The starting design is a nanobody set against MsrB, the peptide methionine sulfoxide reductase, with its CDR3 loop supplying most of the interface.

Target sequence: MSTSDKISKSEDEWRRQLTPIQYDILRKRGTERPFSGAYHNHHVDGVYHCAGCGLDLFRSDAKFDSGCGWPSYFQPTASDRIIEKPDNSHGMVRTEVICRRCGGHLGHVFNDGPAPTGLRYCINSAAITFIPDPPAPKPE

Starting nanobody: QLQLVESGGGLVQAGGSMRLSCAASRNISDLAMGWHRQAPGKQRELVAKIDEEKADYADSVKGRFTISRDNTKNTVYLQMNSLKVEDTAVYYCAAVEYRFDHMYWGQGTQVTVSS

This is the structural model for those sequences.
Amino acid sequence: MSTSDKISKSEDEWRRQLTPIQYDILRKRGTERPFSGAYHNHHVDGVYHCAGCGLDLFRSDAKFDSGCGWPSYFQPTASDRIIEKPDNSHGMVRTEVICRRCGGHLGHVFNDGPAPTGLRYCINSAAITFIPDPPAPKPE
Amino acid sequence: QLQLVESGGGLVQAGGSMRLSCAASRNISDLAMGWHRQAPGKQRELVAKIDEEKADYADSVKGRFTISRDNTKNTVYLQMNSLKVEDTAVYYCAAVEYRFDHMYWGQGTQVTVSS
Repeated sequence: MSTSDKISKSEDEWRRQLTPIQYDILRKRGTERPFSGAYHNHHVDGVYHCAGCGLDLFRSDAKFDSGCGWPSYFQPTASDRIIEKPDNSHGMVRTEVICRRCGGHLGHVFNDGPAPTGLRYCINSAAITFIPDPPAPKPE
Repeated sequence: QLQLVESGGGLVQAGGSMRLSCAASRNISDLAMGWHRQAPGKQRELVAKIDEEKADYADSVKGRFTISRDNTKNTVYLQMNSLKVEDTAVYYCAAVEYRFDHMYWGQGTQVTVSS
């Protein structure tokens, strides 16, 4: 994905487009309660997209059950889909994960994930939307 | 900041029972707690989790394992019944604070189920 694909909108435009929880997460860097979102216990084949701009971010085959209370992935669909930034808020040292295209806050990444990457992208459900893969072709 | 120490692992025969304990270095009433396991050559997997009083289990252990917590002792337990050889793994205690997505991990305790 090219950096020329970035999106800029006013906060009023985002408020009209996004639900209140999506706006709080993506634009105000809020965090949903653990175990409360739509996708932490979601096991369907497909692609998770940014709820703000629709950019493909994570595939289902990278999703795993981390027990952290948020949907978790060991890698994005491609490295150019996200931005990682230091986050020193709340007395913690974390790495924030941001959508490359619209700048929306997604969550954080940690080094306690599974093979092959060892990473855990811990993502707010309200920051993403899901599009299922088409059904597999039938043999006949 | 938060330390978790597992104990109670060891060798057990198939069909047997074992209880794991996880002692926390501070009050656990505001934590979601869980047990994970990693068998040789496999990825770590969530086995059981408890959020306040609501417990949930992996399908492979449902009906055989029970997670519980004692907030007065800052301890979480995993009661494992009807153990199978495939339950052989290192078992890890994990904790999550309700406001933050950072996870805390114990050092692990080995459970070996012999036939």

Numbering runs sequentially along each chain, not by an antibody scheme. In CDR3, Asp101 sits among the target's Trp70, His108, Phe110 and Cys122, while Val96 and Met103 meet the target loop around Cys68. Nanobody residues Ala32, Lys49 and Asp51 gather around target Phe35, and framework residues Arg44 and Trp105 hydrogen-bond to target Asp112. All structures and effects described here are model predictions, untested by experiment.

## Mutant 1: V96I

The nanobody's Val96 rests against target Cys68 and Trp70, and isoleucine adds one carbon. The mutation is predicted to destabilize the complex severely. No reliable binding pose emerges, so there are no new contacts to inspect, but the space here may be too tight for anything larger than valine.

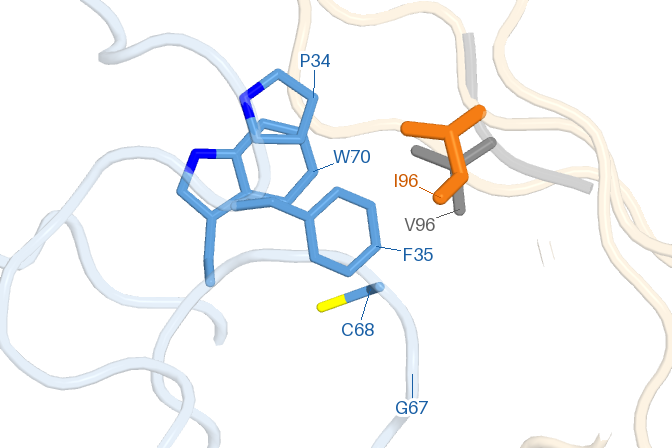
V96I, with the old side chain in gray, the new one in orange, and target residues including Cys68 and Trp70 in blue. The close-ups each come from a single predicted structure, whose polar contacts are dashed; the description keeps to bonds found in a majority of the models.

## Mutant 2: D101L

Leucine replaces Asp101, which, besides its packing contacts, forms a salt bridge with target Arg94, a hydrogen bond to His108 and a backbone hydrogen bond to Arg120. This is computed to be unfavorable, and the nanobody's placement becomes uncertain. Presumably branched leucine gives up the polar side-chain interactions without fitting well enough to repay them.

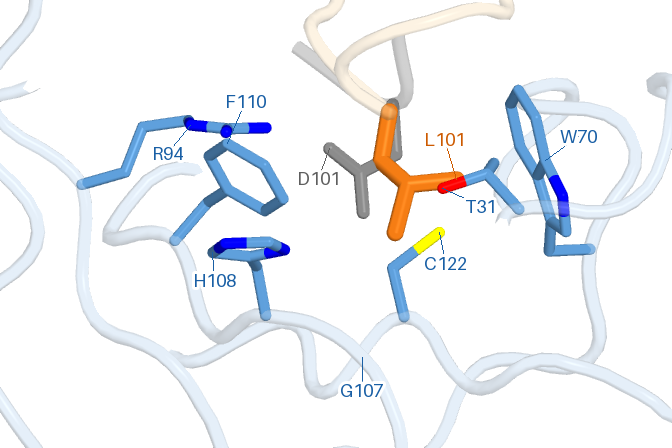
D101L among target Trp70, Arg94, His108, Phe110 and Cys122.

## Mutant 3: V96T and R99Y

Threonine replaces Val96 beside target Cys68 and Trp70, and tyrosine replaces Arg99, which only grazes target Thr31. Predicted stability is essentially unchanged, so neither mutation is kept.

Thr96 retains valine's partners, and Tyr99 lies against target Glu32 and Arg33. The nanobody's Leu46 and His102 also pick up target Asp65 and Met92, respectively. Threonine's valine-like shape probably suits the site, although the two mutations could be offsetting each other.

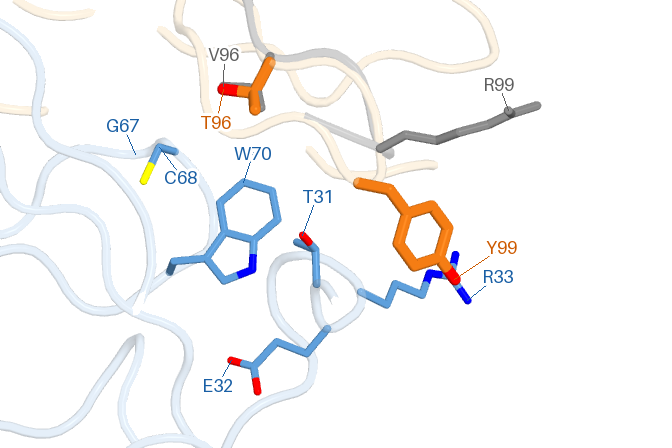
V96T and R99Y with target Glu32, Arg33, Cys68 and Trp70.

## Mutant 4: V96M

Here Val96 trades its compact contact with target Cys68 and Trp70 for a long, flexible methionine. The computed effect is strongly unfavorable, with no dependable pose. Taken with isoleucine and threonine, this suggests that size matters more than hydrophobicity at this position.

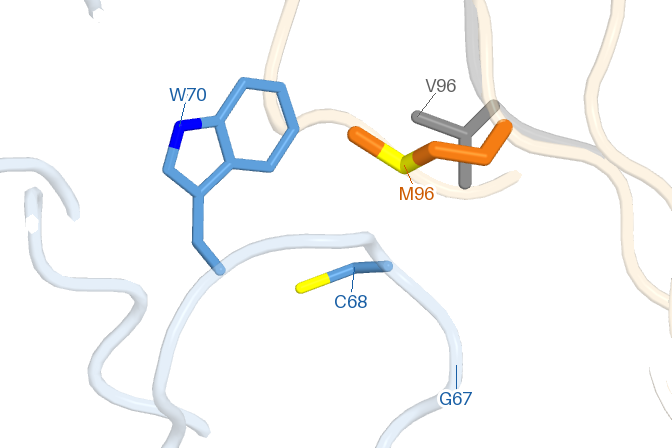
V96M beside target Gly67, Cys68 and Trp70.

## Mutant 5: M103R

Met103, which lies against target Ser66, Cys68 and Arg120, becomes arginine. A large destabilization is predicted, and the complex cannot be modelled with confidence. A plausible cause is the positive charge brought close to Arg120, where a neutral side chain used to sit.

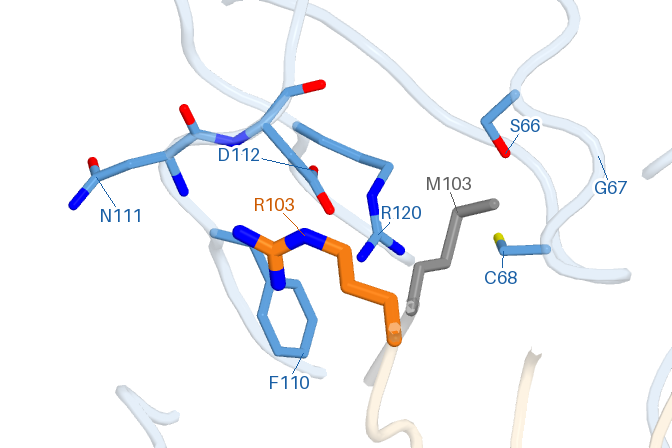
M103R laid onto the earlier design's pose, with target Ser66, Cys68, Asp112 and Arg120.

## Mutant 6: D101Y

Tyrosine takes the place of Asp101, the polar partner of target Arg94 and His108. This is predicted to destabilize the complex, and the binding geometry is left unresolved. Target Trp70 and Phe110 offer aromatic company, but a rigid ring may be too bulky to settle beside them.

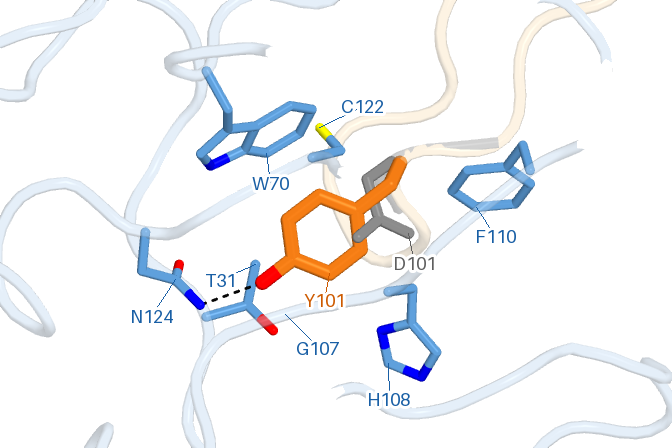
D101Y with target Trp70, His108, Phe110 and Cys122.

## Mutant 7: D101M and M103R

Asp101, next to target Trp70 and Phe110, becomes methionine, while Met103, next to target Cys68 and Arg120, becomes arginine. Together they are computed to be very unfavorable, and no trustworthy pose results. M103R was highly damaging alone and could account for this, so the pair says little about methionine at 101.

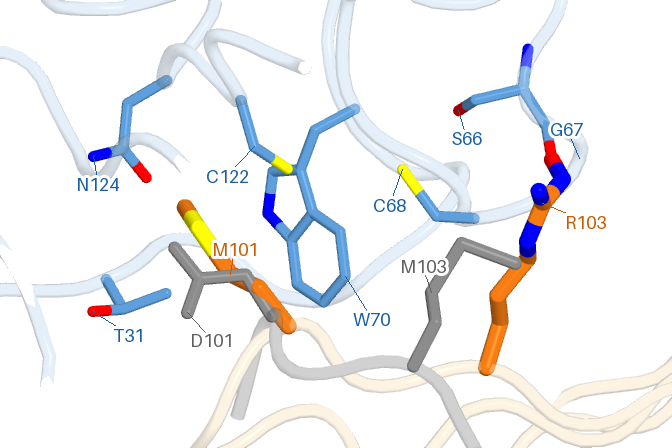
D101M and M103R with target Ser66, Cys68, Trp70 and Cys122.

## Mutant 8: M103D

A short, negatively charged aspartate replaces Met103 against target Ser66, Cys68 and Arg120. The change is predicted to destabilize the complex greatly, leaving the nanobody without a well-defined position. Since both charges fare badly, repulsion from Arg120 is unlikely to be the whole story. The site more probably depends on methionine's nonpolar packing.

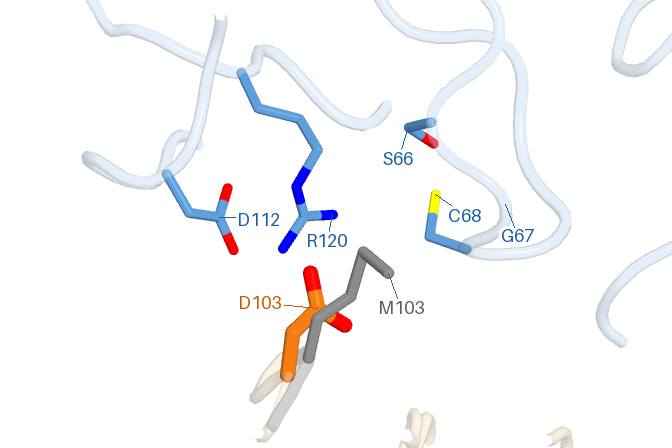
M103D laid onto the earlier design's pose, near target Ser66, Cys68, Asp112 and Arg120.

## Mutant 9: D101M

Still on the starting design, methionine alone replaces Asp101, removing the carboxylate that pairs with target Arg94 and His108. This is predicted to stabilize the complex, and the mutant becomes the running best.

Met101 contacts target Thr31, Trp70, Gly107, Phe110 and Cys122 and keeps the backbone hydrogen bond to Arg120. Nearby, the nanobody's Phe100 gains a backbone hydrogen bond to target Arg94, and its His102 meets target Met92. A slender, flexible chain can probably follow this largely nonpolar pocket in a way that leucine and tyrosine cannot.

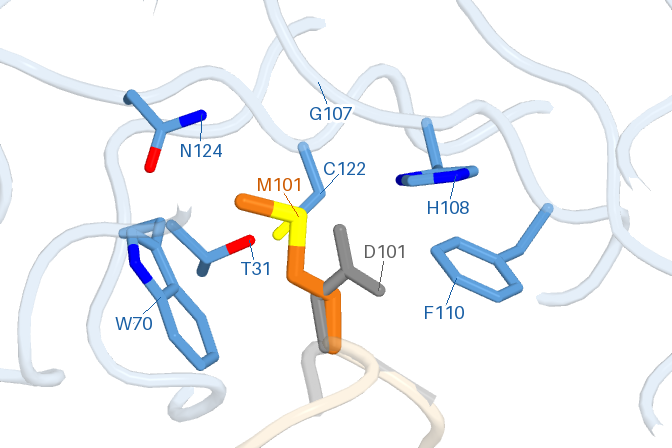
D101M among target Thr31, Trp70, Gly107, Phe110 and Cys122.

## Mutant 10: R99K

In the new running best, Arg99 only brushes target Thr31 and Arg94, and lysine preserves its charge. The swap is computed to be neutral and is not carried forward. Lys99 makes just glancing contact with target Thr31 and His90, so there is apparently little to gain or lose.

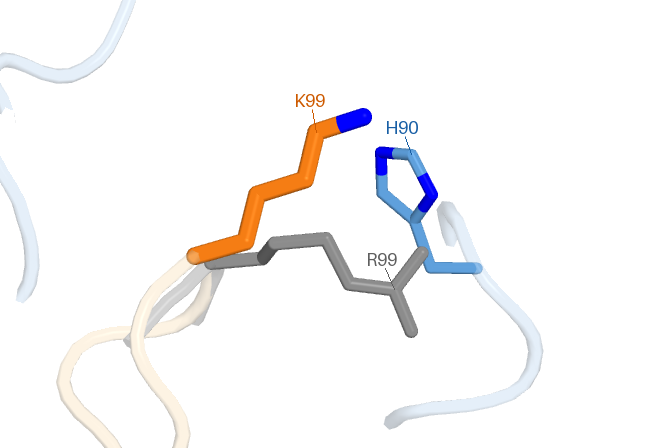
R99K near target His90.

## Mutant 11: F100Y

Phe100 lies across target His90, Met92 and Arg94, and tyrosine adds a hydroxyl to its ring. The complex is predicted to be about as stable as before, so the running best stands. Tyr100 keeps the same neighbors and the backbone hydrogen bond to Arg94, and its hydroxyl seems to find no useful partner.

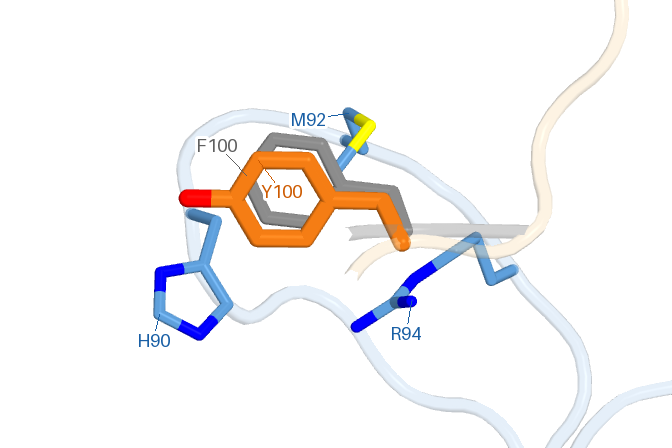
F100Y against target His90, Met92 and Arg94.

## Mutant 12: Y98L and M103Y

Leucine replaces Tyr98, which leans on target Pro34, and tyrosine replaces Met103, now touching target Cys68 and Arg120. The combination is computed to be highly unfavorable and yields no convincing pose. The earlier sensitivity of position 103 makes M103Y a suspect, but neither mutation is tried alone, and losing the ring beside Pro34 could also matter.

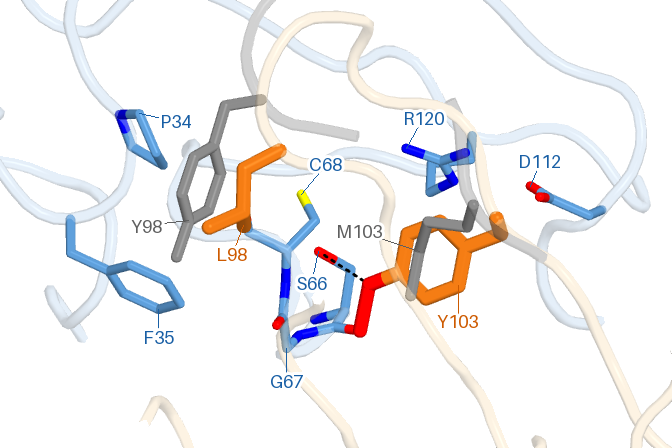
Y98L and M103Y with target Pro34, Phe35, Cys68 and Arg120.

## Mutant 13: A32P and F100L

In CDR1, Ala32 touches target Phe35 and becomes proline. In CDR3, Phe100 covers target His90, Met92 and Arg94 and becomes leucine. The pair is predicted to stabilize the complex substantially, and both mutations join D101M in the running best.

Pro32 reaches target Pro34 as well as Phe35, while Leu100 preserves phenylalanine's contacts, including the backbone hydrogen bond. The nanobody's Arg99 now sits near target Arg33, despite their like charges. Proline may add packing and stiffen CDR1, and leucine may fit its patch more easily, but the gain cannot be assigned to either alone.

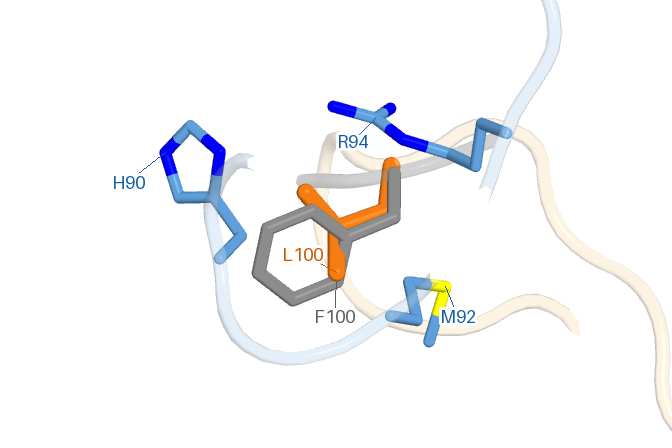
F100L beside target His90, Met92 and Arg94.

## Mutant 14: M101T

Met101, now nestled against target Trp70, Gly107, Phe110 and Cys122, is shortened to threonine. The computed result is strongly unfavorable, so methionine stays.

Thr101 holds the backbone hydrogen bond to target Arg120 and most of the same neighbors, but no longer reaches Gly107. The nanobody's Leu100 also loses its packing against target Arg94, and Arg99 is no longer close to the charge of target Arg33. A short, branched side chain likely underfills the pocket and shifts the adjoining loop.

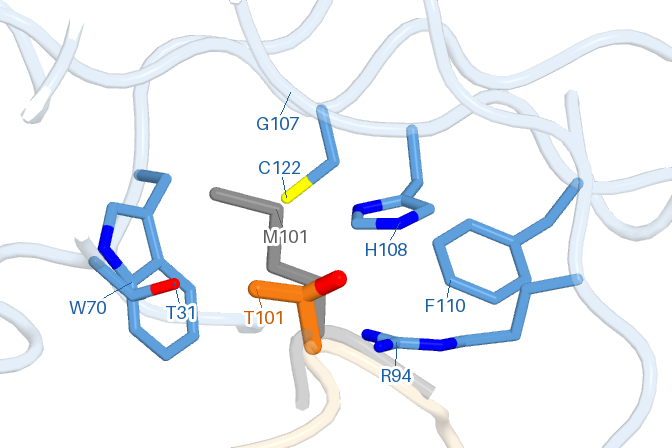
M101T among target Trp70, Arg94, Gly107, Phe110 and Cys122.

## Mutant 15: R99N

Arg99 lies against target Arg33, positive charge beside positive charge, and is replaced by the shorter, neutral asparagine. The mutation is predicted to destabilize the complex and is dropped.

Asn99 merely skims the target around Thr31 to Pro34, Trp70 and Arg94. Meanwhile the nanobody's Tyr98 gains target Arg33, and Met101 gains target Thr31 and Asn124, so the contacts do not clearly explain the loss. Perhaps a long side chain's packing is worth more than relief from repulsion.

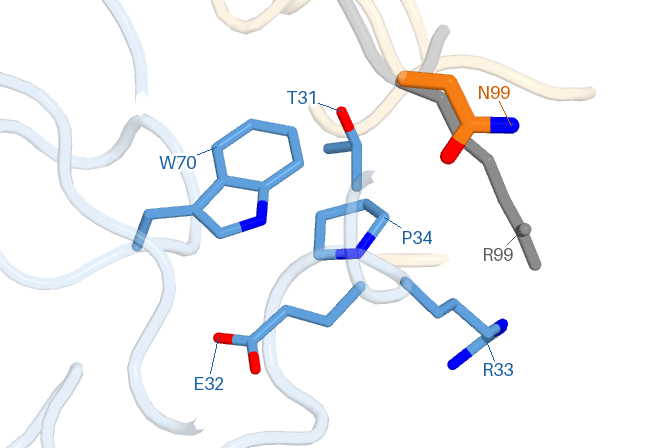
R99N with target Thr31, Glu32, Arg33, Pro34 and Trp70.

## The resulting design

The best design overall carries A32P, F100L and D101M, and is predicted to form a much more stable complex than the starting nanobody.

Final sequence: QLQLVESGGGLVQAGGSMRLSCAASRNISDLPMGWHRQAPGKQRELVAKIDEEKADYADSVKGRFTISRDNTKNTVYLQMNSLKVEDTAVYYCAAVEYRLMHMYWGQGTQVTVSS

Its interface is modelled with confidence. It also includes a salt bridge from nanobody Glu52 to target Arg33 and a hydrogen bond from nanobody Gln43 to the backbone of target Ala115.

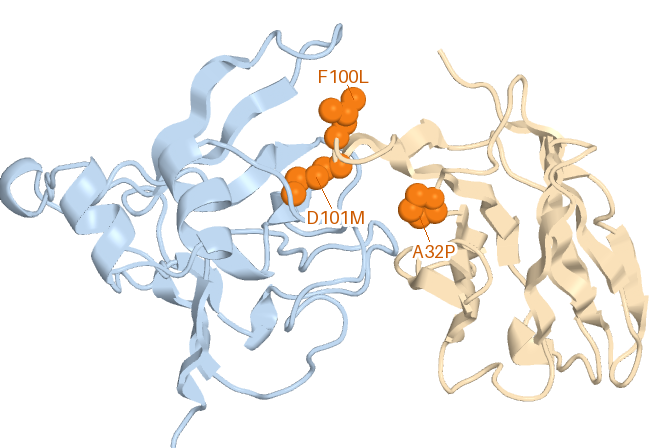
The whole final complex, with the target in pale blue, the nanobody in pale orange, and side chains that differ from the start as orange spheres.

## What this target wants

The predictions favor an interface carried by binder positions 96, 101 and 103. Position 101 does best with a long, flexible methionine in the target pocket lined by Trp70, Gly107, Phe110 and Cys122. Position 96 suits a valine-sized side chain against target Cys68 and Trp70, and position 103 favors keeping methionine against target Cys68 and Arg120.

Around that core, Pro32 and Leu100 are favored as a pair, meeting the target at Pro34 and Phe35 and at His90, Met92 and Arg94, respectively. Position 99 appears to tolerate other large side chains, though only arginine is seen in the final setting. The changes computed to be unfavorable, and so best avoided, are extra bulk at 96, either charge at 103, asparagine at 99, and leucine, tyrosine or threonine at 101.